Biochemist: The target is a thioesterase-like protein, and the site mixes backbone groups that need hydrogen bonds, greasy side chains and scattered charges. How does one small binder satisfy all three?

The target sequence is: MTGALSDSPAVTPLHRSVRDEWIDANGHLSEAYYVLVFGEATEHAMAHVGMAPAYRTETGCSLFTVEAHLRYLDQVLPGERLEVRTMVIGVDAKRLLLWHEMTAGGRLRATAEVLGVHVDIPSGRSRPFPDGVRAAAEARLRPVPPAAGRVGRR

The starting 67-residue minibinder is: MRERRYRLRITARRGPLEVTTEPILIPSDFPPMSEENAELIVRIIVDSPLPEELRQGDIEHEFVQIN

Computed backbone of the complex, before any changes:
């Protein structure tokens, strides 16, 4: 049993190997595939708060990314192993704000601040998270990092 | 070295939903982001586990360097 006194729950790191198909003509990870990996990290975080892959088919709802701010800080080479650490930095009735940091070889390569809205897919309308999902996200809430704060504040 | 800033705005229409992915900041020593990369980003975002109904028909994007 994880004790509430000793540990706060966290989103576990996502690990991903760079695929050769993701490398552009300049020999580096294409900008598009940073976005792909951040999308996988968002799905990974969703599972931690109760929006596992089956959530869409079971509830008709999902988390839609509606705003993102990305910083590409360093190139990524073929064969490198990526780690993405994700923090929940904001949550309310219908929205989830995530901060992702991508590293390889212990160096920060990119960040993504991602705002998701909980949407009922058939209607296209936002809907509150189920109580369990909101509570799981709140339990993982962390302070907004100094480099964040570009998304959802206005 | 100066950062390049890009705006990539994706409009996926079913009802009032709009998805925006801007600004994107790229260090000046990265290659400039090409239209082809921007279009691939759009496809990746649209092909995510988001609703297939929003991926059909009414997907538009606007890609521009803003500095």
């Amino acid at each position: 049993m994880t004790g509430a006194l000793s540990d706060s729950p966290a989103v576990t790191p996502l690990h991903r190997s760079v695929r050769d198909e993701w490398i552009d003509a300049n020999g580096h990870l294409s900008e598009a595939y940073y976005v792909l990996v951040f999308g996988e990290a968002t799905e990974h975080a969703m599972a931690h708060v109760g929006m596992a892959p089956a959530y869409r088919t079971e509830t008709g709802c999902s988390l839609f990314t509606v705003e993102a701010h990305l910083r590409y800080l360093d190139q990524v080479l073929p064969g490198e192993r990526l780690e993405v650490r994700t923090m929940v930095i904001g949550v309310d009735a219908k929205r989830l704000l995530l901060w992702h940091e991508m590293t390889a070889g212990g160096r920060l390569r990119a960040t993504a601040e991602v705002l998701g809205v909980h949407v009922d897919i058939p209607s296209g309308r936002s809907r509150p998270f189920p109580d369990g999902v909101r509570a799981a996200a709140e339990a993982r809430l962390r302070p907004v990092p100094p480099a964040a704060g570009r998304v959802g504040r206005r | 070295m100066r950062e390049r800033r890009y705006r990539l705005r994706i409009t996926a229409r079913r009802g009032p939903l709009e998805v925006t992915t801007e600004p994107i900041l790229i260090p000046s020593d990265f290659p400039p982001m090409s239209e082809e990369n921007a279009e691939l980003i759009v496809r990746i975002i649209v092909d995510s586990p988001l609703p297939e109904e929003l991926r059909q028909g009414d997907i538009e994007h606007e890609f521009v360097q803003i500095n």

Structural biologist: Nothing here is measured; every structure and outcome is a prediction. Each trial mutates the best binder so far, the template, and is judged against it.

Biochemist: The first trial is P31->Y + I44->W. Loop residue P31 grazes target N26, E31 and Q75, while helical I44 rests on target A32, Y33 and L36. Is the variant tighter or looser?

Structural biologist: Looser, by prediction, with no reliable pose. Tryptophan may crowd the helix contact, but either mutation could be responsible.

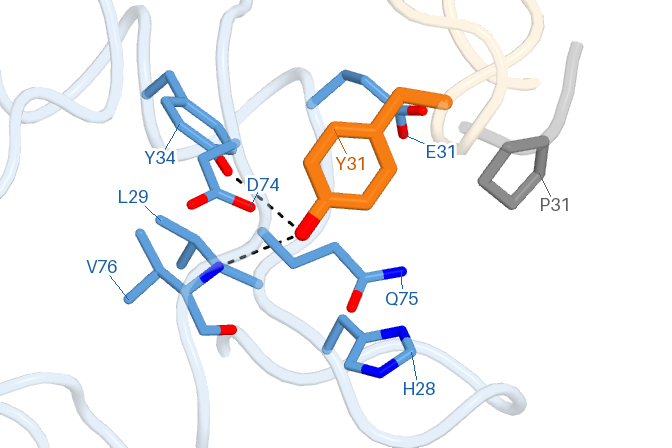
P31->Y near target E31 and Q75, with the old side chain gray, the new one orange and target residues blue. The close-ups each come from a single predicted structure, whose polar contacts are dashed; the text goes by what most predictions agree on, which may be fewer bonds.

Biochemist: I26, in the binder's second strand, lies against target Y72. Would you expect I26->W to help?

Structural biologist: No, it should greatly hinder engagement. No dependable pose emerges; perhaps the indole is too bulky here.

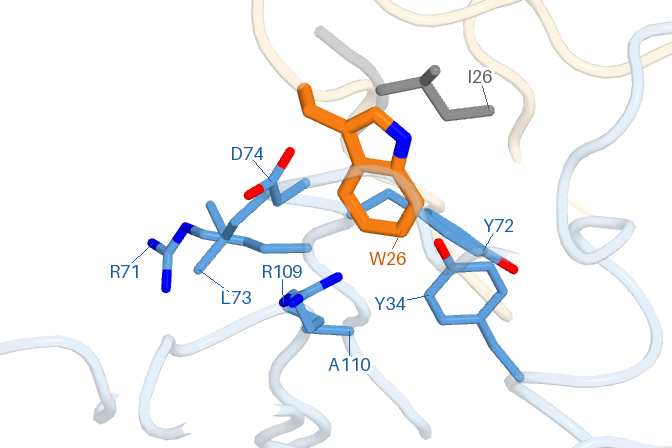
I26->W near target R71, Y72 and L73.

Biochemist: Helical L40 sits on target A32 and Y33. Would L40->Y be an upgrade?

Structural biologist: No, a large predicted downgrade. The binder cannot be placed confidently, possibly because a long, rigid ring does not fit between the helices.

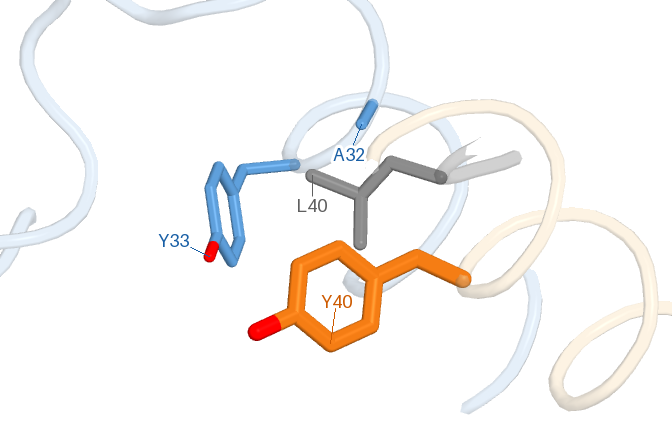
L40->Y beside target A32 and Y33.

Biochemist: Take T20->N + L25->A, in the strand. T20 pairs its backbone with target V66 and A68; L25 pairs with target L70 and Y72 and touches H69 and R71. Tighter or looser?

Structural biologist: Tighter in the model, so this becomes the template. Both pairings persist, and A25 keeps target R71 but leaves H69. Those contacts do not explain the gain.

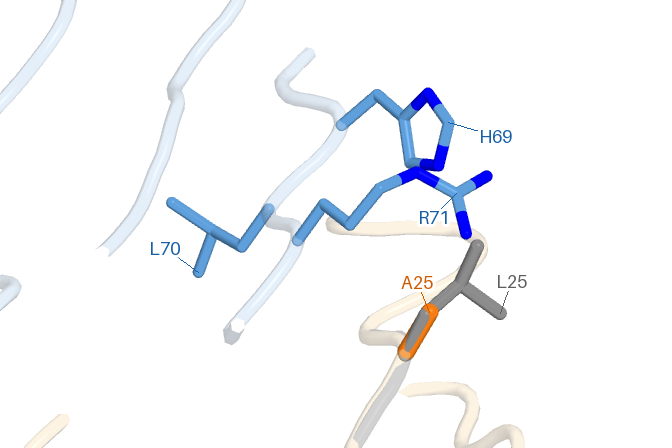
L25->A beside target H69, L70 and R71.

Biochemist: In the binder's loops, M33 contacts target E31 and P49 brushes target R56. Should M33->F + P49->L help?

Structural biologist: No, it should hurt badly, and the pose is uncertain. Added bulk or lost proline rigidity could be the cause.

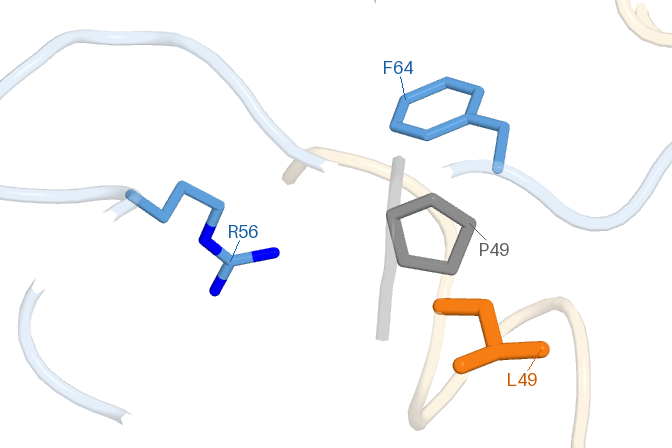
P49->L near target R56 and F64.

Biochemist: Suppose N20->T restores threonine where the backbone pairs with target V66 and A68. An upgrade?

Structural biologist: Yes, a predicted upgrade, and the new template. The pairing holds, and binder T21 gains contact with target A68 and L70. Threonine's preference for strands may help. Only L25->A now differs from the start, so it earns the net gain.

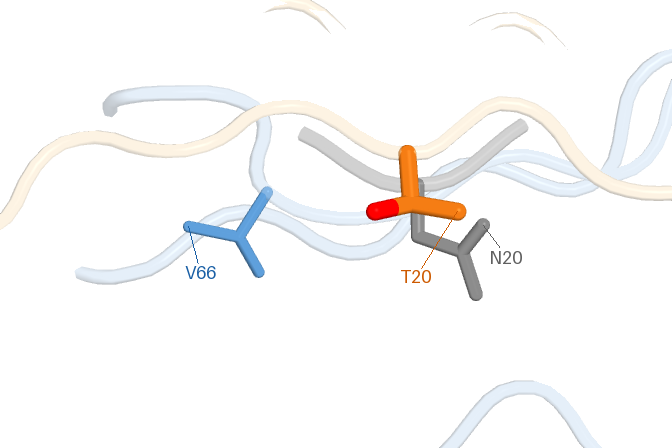
N20->T beside target V66.

Biochemist: Consider P27->S + D29->I. Strand residue P27 touches target Y72 and L73, while loop residue D29 has no regular partner. Tighter or looser?

Structural biologist: Looser, as computed. The pose shifts: S27 hydrogen-bonds to target H69 and pairs with L70 and Y72, while I29 pairs with target Y72 and touches L73. Binder T20 loses its pairing, so the slide may cost more than it returns.

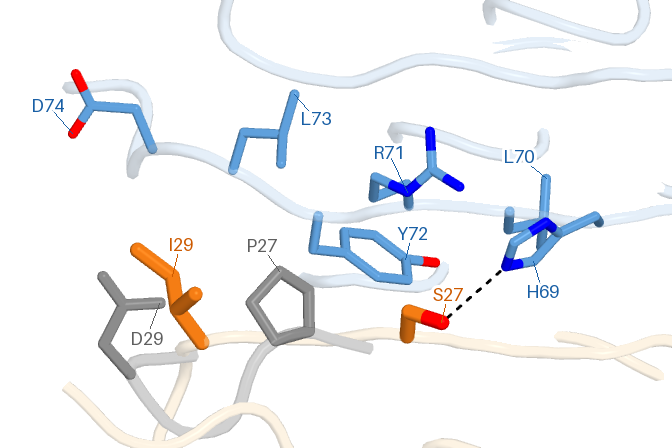
P27->S + D29->I along target H69 through D74.

Biochemist: In the strand, P23 touches target H69 and pairs with L70; A25 pairs with target L70 and Y72 and touches R71. Would P23->L + A25->L help?

Structural biologist: Yes, it should, and both carry forward. L23 only skims target A68, while L25 covers target L70 and Y72. Binder T20 loses its pairing, but T21 bonds to the backbone of target T65, and binder V19 reaches target F64. Removing proline frees a backbone NH and may let the strand realign, though neither mutation is isolated.

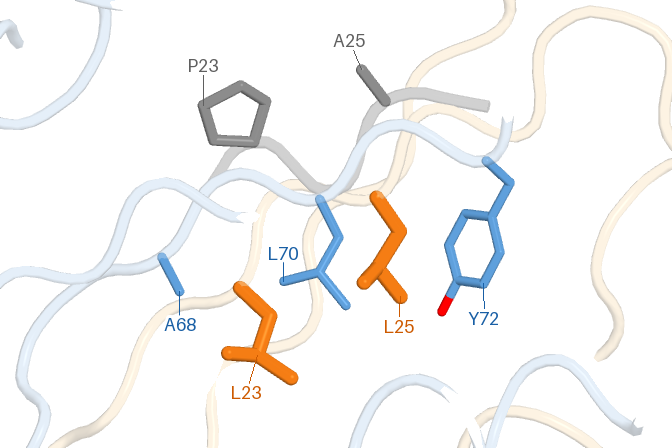
P23->L + A25->L near target A68, L70 and Y72.

Biochemist: So T21 both bonds to and leans on target T65, and L25 covers target L70 and Y72. Would T21->V + L25->A be an upgrade?

Structural biologist: No, a steep predicted downgrade. V21 keeps the contact without the hydrogen bond, A25 hardly reaches its partners, and binder S28 loses a bond to target Y72. The missing hydroxyl, the smaller side chain or both may matter.

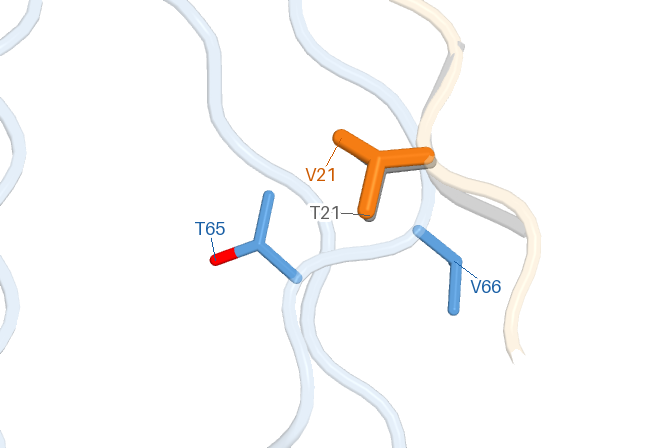
T21->V beside target T65 and V66.

Biochemist: How about P31->I + L40->A? P31 now just grazes target Q75, and L40 sits on target A32 and Y33. Tighter or looser?

Structural biologist: Neither; predicted affinity is about that of the template, which stays. I31 contacts target E31, Y72, D74 and Q75, while A40 only brushes target A32 and binder F30 loses some packing. Gains and losses may cancel.

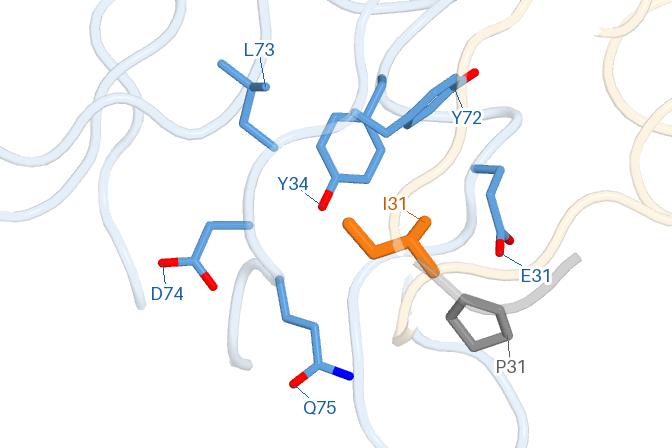
P31->I among target E31, Y72, D74 and Q75.

Biochemist: Helical S48 lightly touches target L36 and E43. Would you expect S48->N to help?

Structural biologist: No, modelled engagement seems unaffected. N48 settles against target L36, apparently too peripheral a contact to matter.

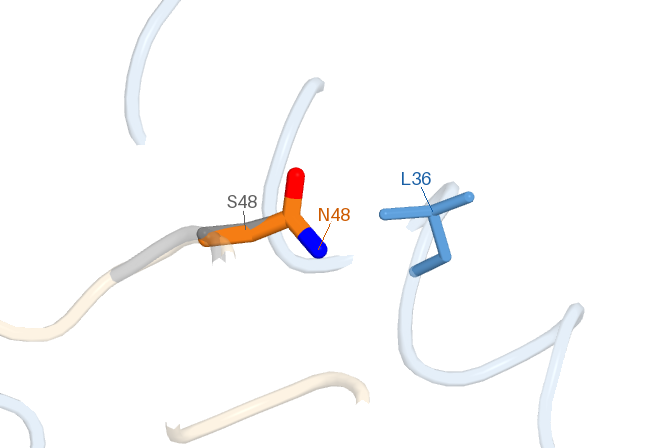
S48->N beside target L36.

Biochemist: Suppose we swap in I24->V + F30->L. Strand residue I24 pairs with target A68 and L70 and touches H69; loop residue F30 spans target E31, Y34, Y72, D74 and Q75. An upgrade?

Structural biologist: More of a wash, by prediction. V24 keeps the same contacts, and L30 retains target Y72, D74 and Q75, which may be enough.

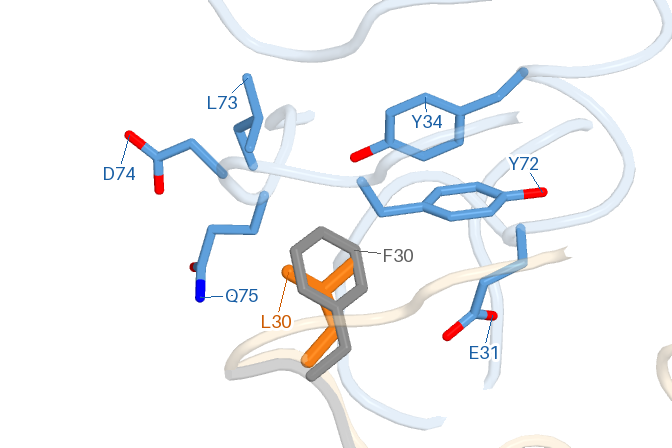
F30->L near target Y34, Y72, D74 and Q75.

Biochemist: T20 now skims target T65 and V66, while I24 holds target A68, H69 and L70. Is T20->M + I24->S tighter or looser?

Structural biologist: Neither, as computed. M20 remains marginal and S24 preserves the contacts, suggesting that binder position 24 works mainly through its backbone.

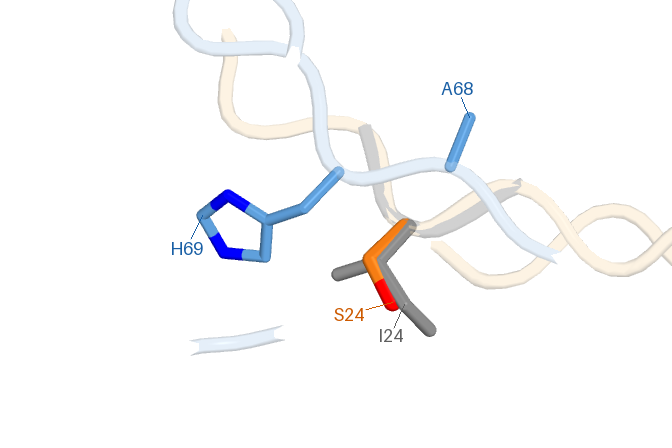
I24->S beside target A68 and H69.

Biochemist: With I24 on those same partners and helical I41 against target A32 and V35, would I24->V + I41->L help?

Structural biologist: No, it should hinder engagement. Both keep their partners, so the contacts offer no explanation. Since V24 is tolerated alongside L30, I suspect leucine's different branching at position 41.

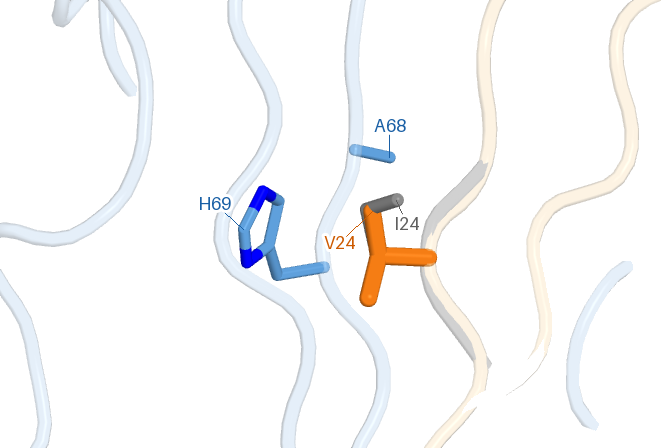
I24->V beside target A68 and H69.

Biochemist: L25 covers target L70 and Y72, and F30 bridges target E31, Y34, Y72, D74 and Q75. Would L25->S + F30->L be an upgrade?

Structural biologist: No, a predicted wash. S25 scarcely reaches its partners, L30 keeps only target D74, and binder L23 picks up target L70. Tolerance of a small residue at 25 hints that the lost T21 hydroxyl is the bigger problem in T21->V + L25->A.

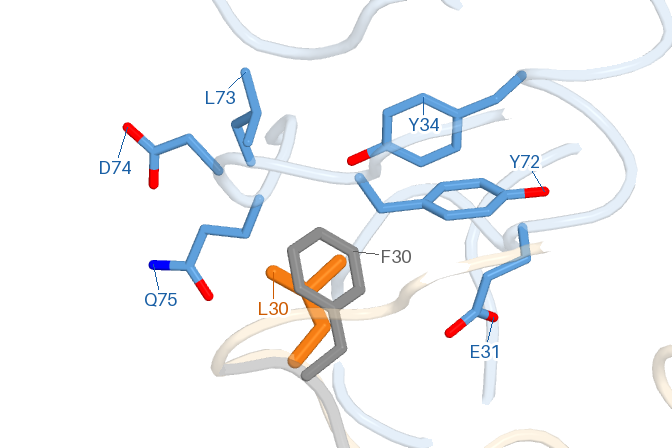
F30->L near target E31, Y72 and D74.

Biochemist: Take P27->S + N37->L. P27 now only brushes target Y72, and helical N37 grazes target E31 and A32. Tighter or looser?

Structural biologist: Tighter, by prediction, and this becomes the template. S27 stays marginal, while L37 nestles against target E31 and A32. Binder M33 gains target Y72, though binder S28 loses a hydrogen bond there. Leucine plausibly buries more nonpolar surface, but the two mutations are not separated.

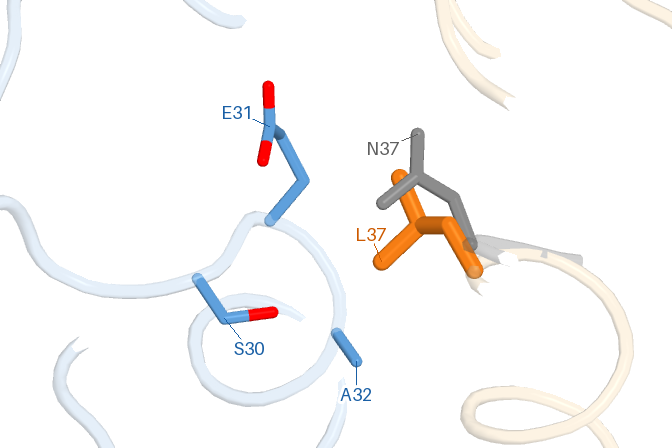
N37->L beside target S30, E31 and A32.

Biochemist: D29 still lacks a steady partner, and S48 skims target L36 and E43. Should D29->I + S48->N help?

Structural biologist: No, computed engagement looks unchanged. I29 meets target Y72, L73 and D74, and N48 meets target L36. Binder S28 loses its backbone pairing with target Y72, and binder F30 and L40 shed contacts, perhaps offsetting that.

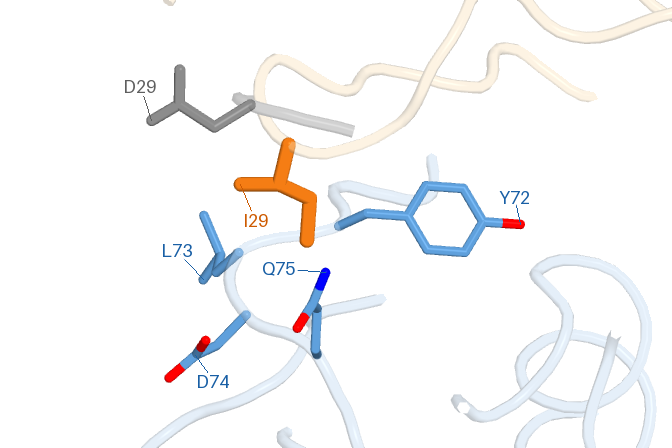
D29->I near target Y72, L73 and D74.

Biochemist: In the loops, P31 grazes target N26, E31 and Q75, and P51 rests on target R56, F64 and I121. Would P31->T + P51->D be an upgrade?

Structural biologist: No, a wash in the model. T31 hydrogen-bonds to target N26, while D51 keeps only target F64. A polar gain may balance the lost packing.

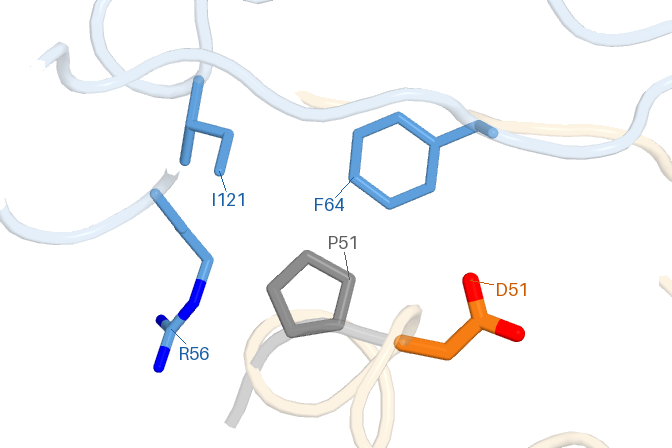
P51->D near target R56, F64 and I121.

Biochemist: Which design comes out best overall?

Structural biologist: The one carrying P23->L + P27->S + N37->L, predicted to bind far better than the start, with a confidently modelled interface.

Its sequence is: MRERRYRLRITARRGPLEVTTELILISSDFPPMSEELAELIVRIIVDSPLPEELRQGDIEHEFVQIN

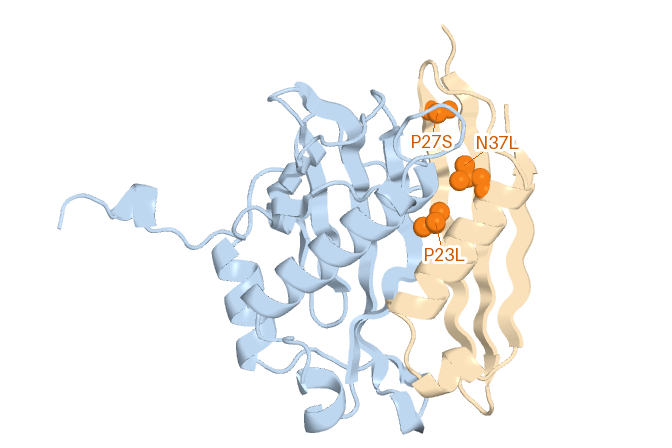
The final complex, with the target pale blue, the binder pale orange and side chains that differ from the start as orange spheres.

Biochemist: What does this target want from a binder?

Structural biologist: The predictions favor a strand paired along target V66, A68, L70 and Y72 through the backbones of binder E22, I24, I26 and S28. The best version has leucine rather than proline at 23, and threonine at 21 to bond with target T65. Binder position 24 tolerates smaller side chains, while the preference at 25 seems to depend on how the strand aligns.

They also favor a helix presenting medium aliphatic side chains, binder L37, L40, I41, I44 and I45, to the target surface from E31 to L36. At the flanks, binder V19, P51 and L54 cover target F64, binder F30 and M33 cover target Y72, and binder E3 forms a salt bridge with target R71.

They argue against tryptophan at binder 26 and tyrosine at 40. Less certainly, because these mutations come in pairs, they disfavor valine at 21, leucine at 41 and larger aromatics at 33 or 44. Extra contacts around the rim bring little predicted benefit.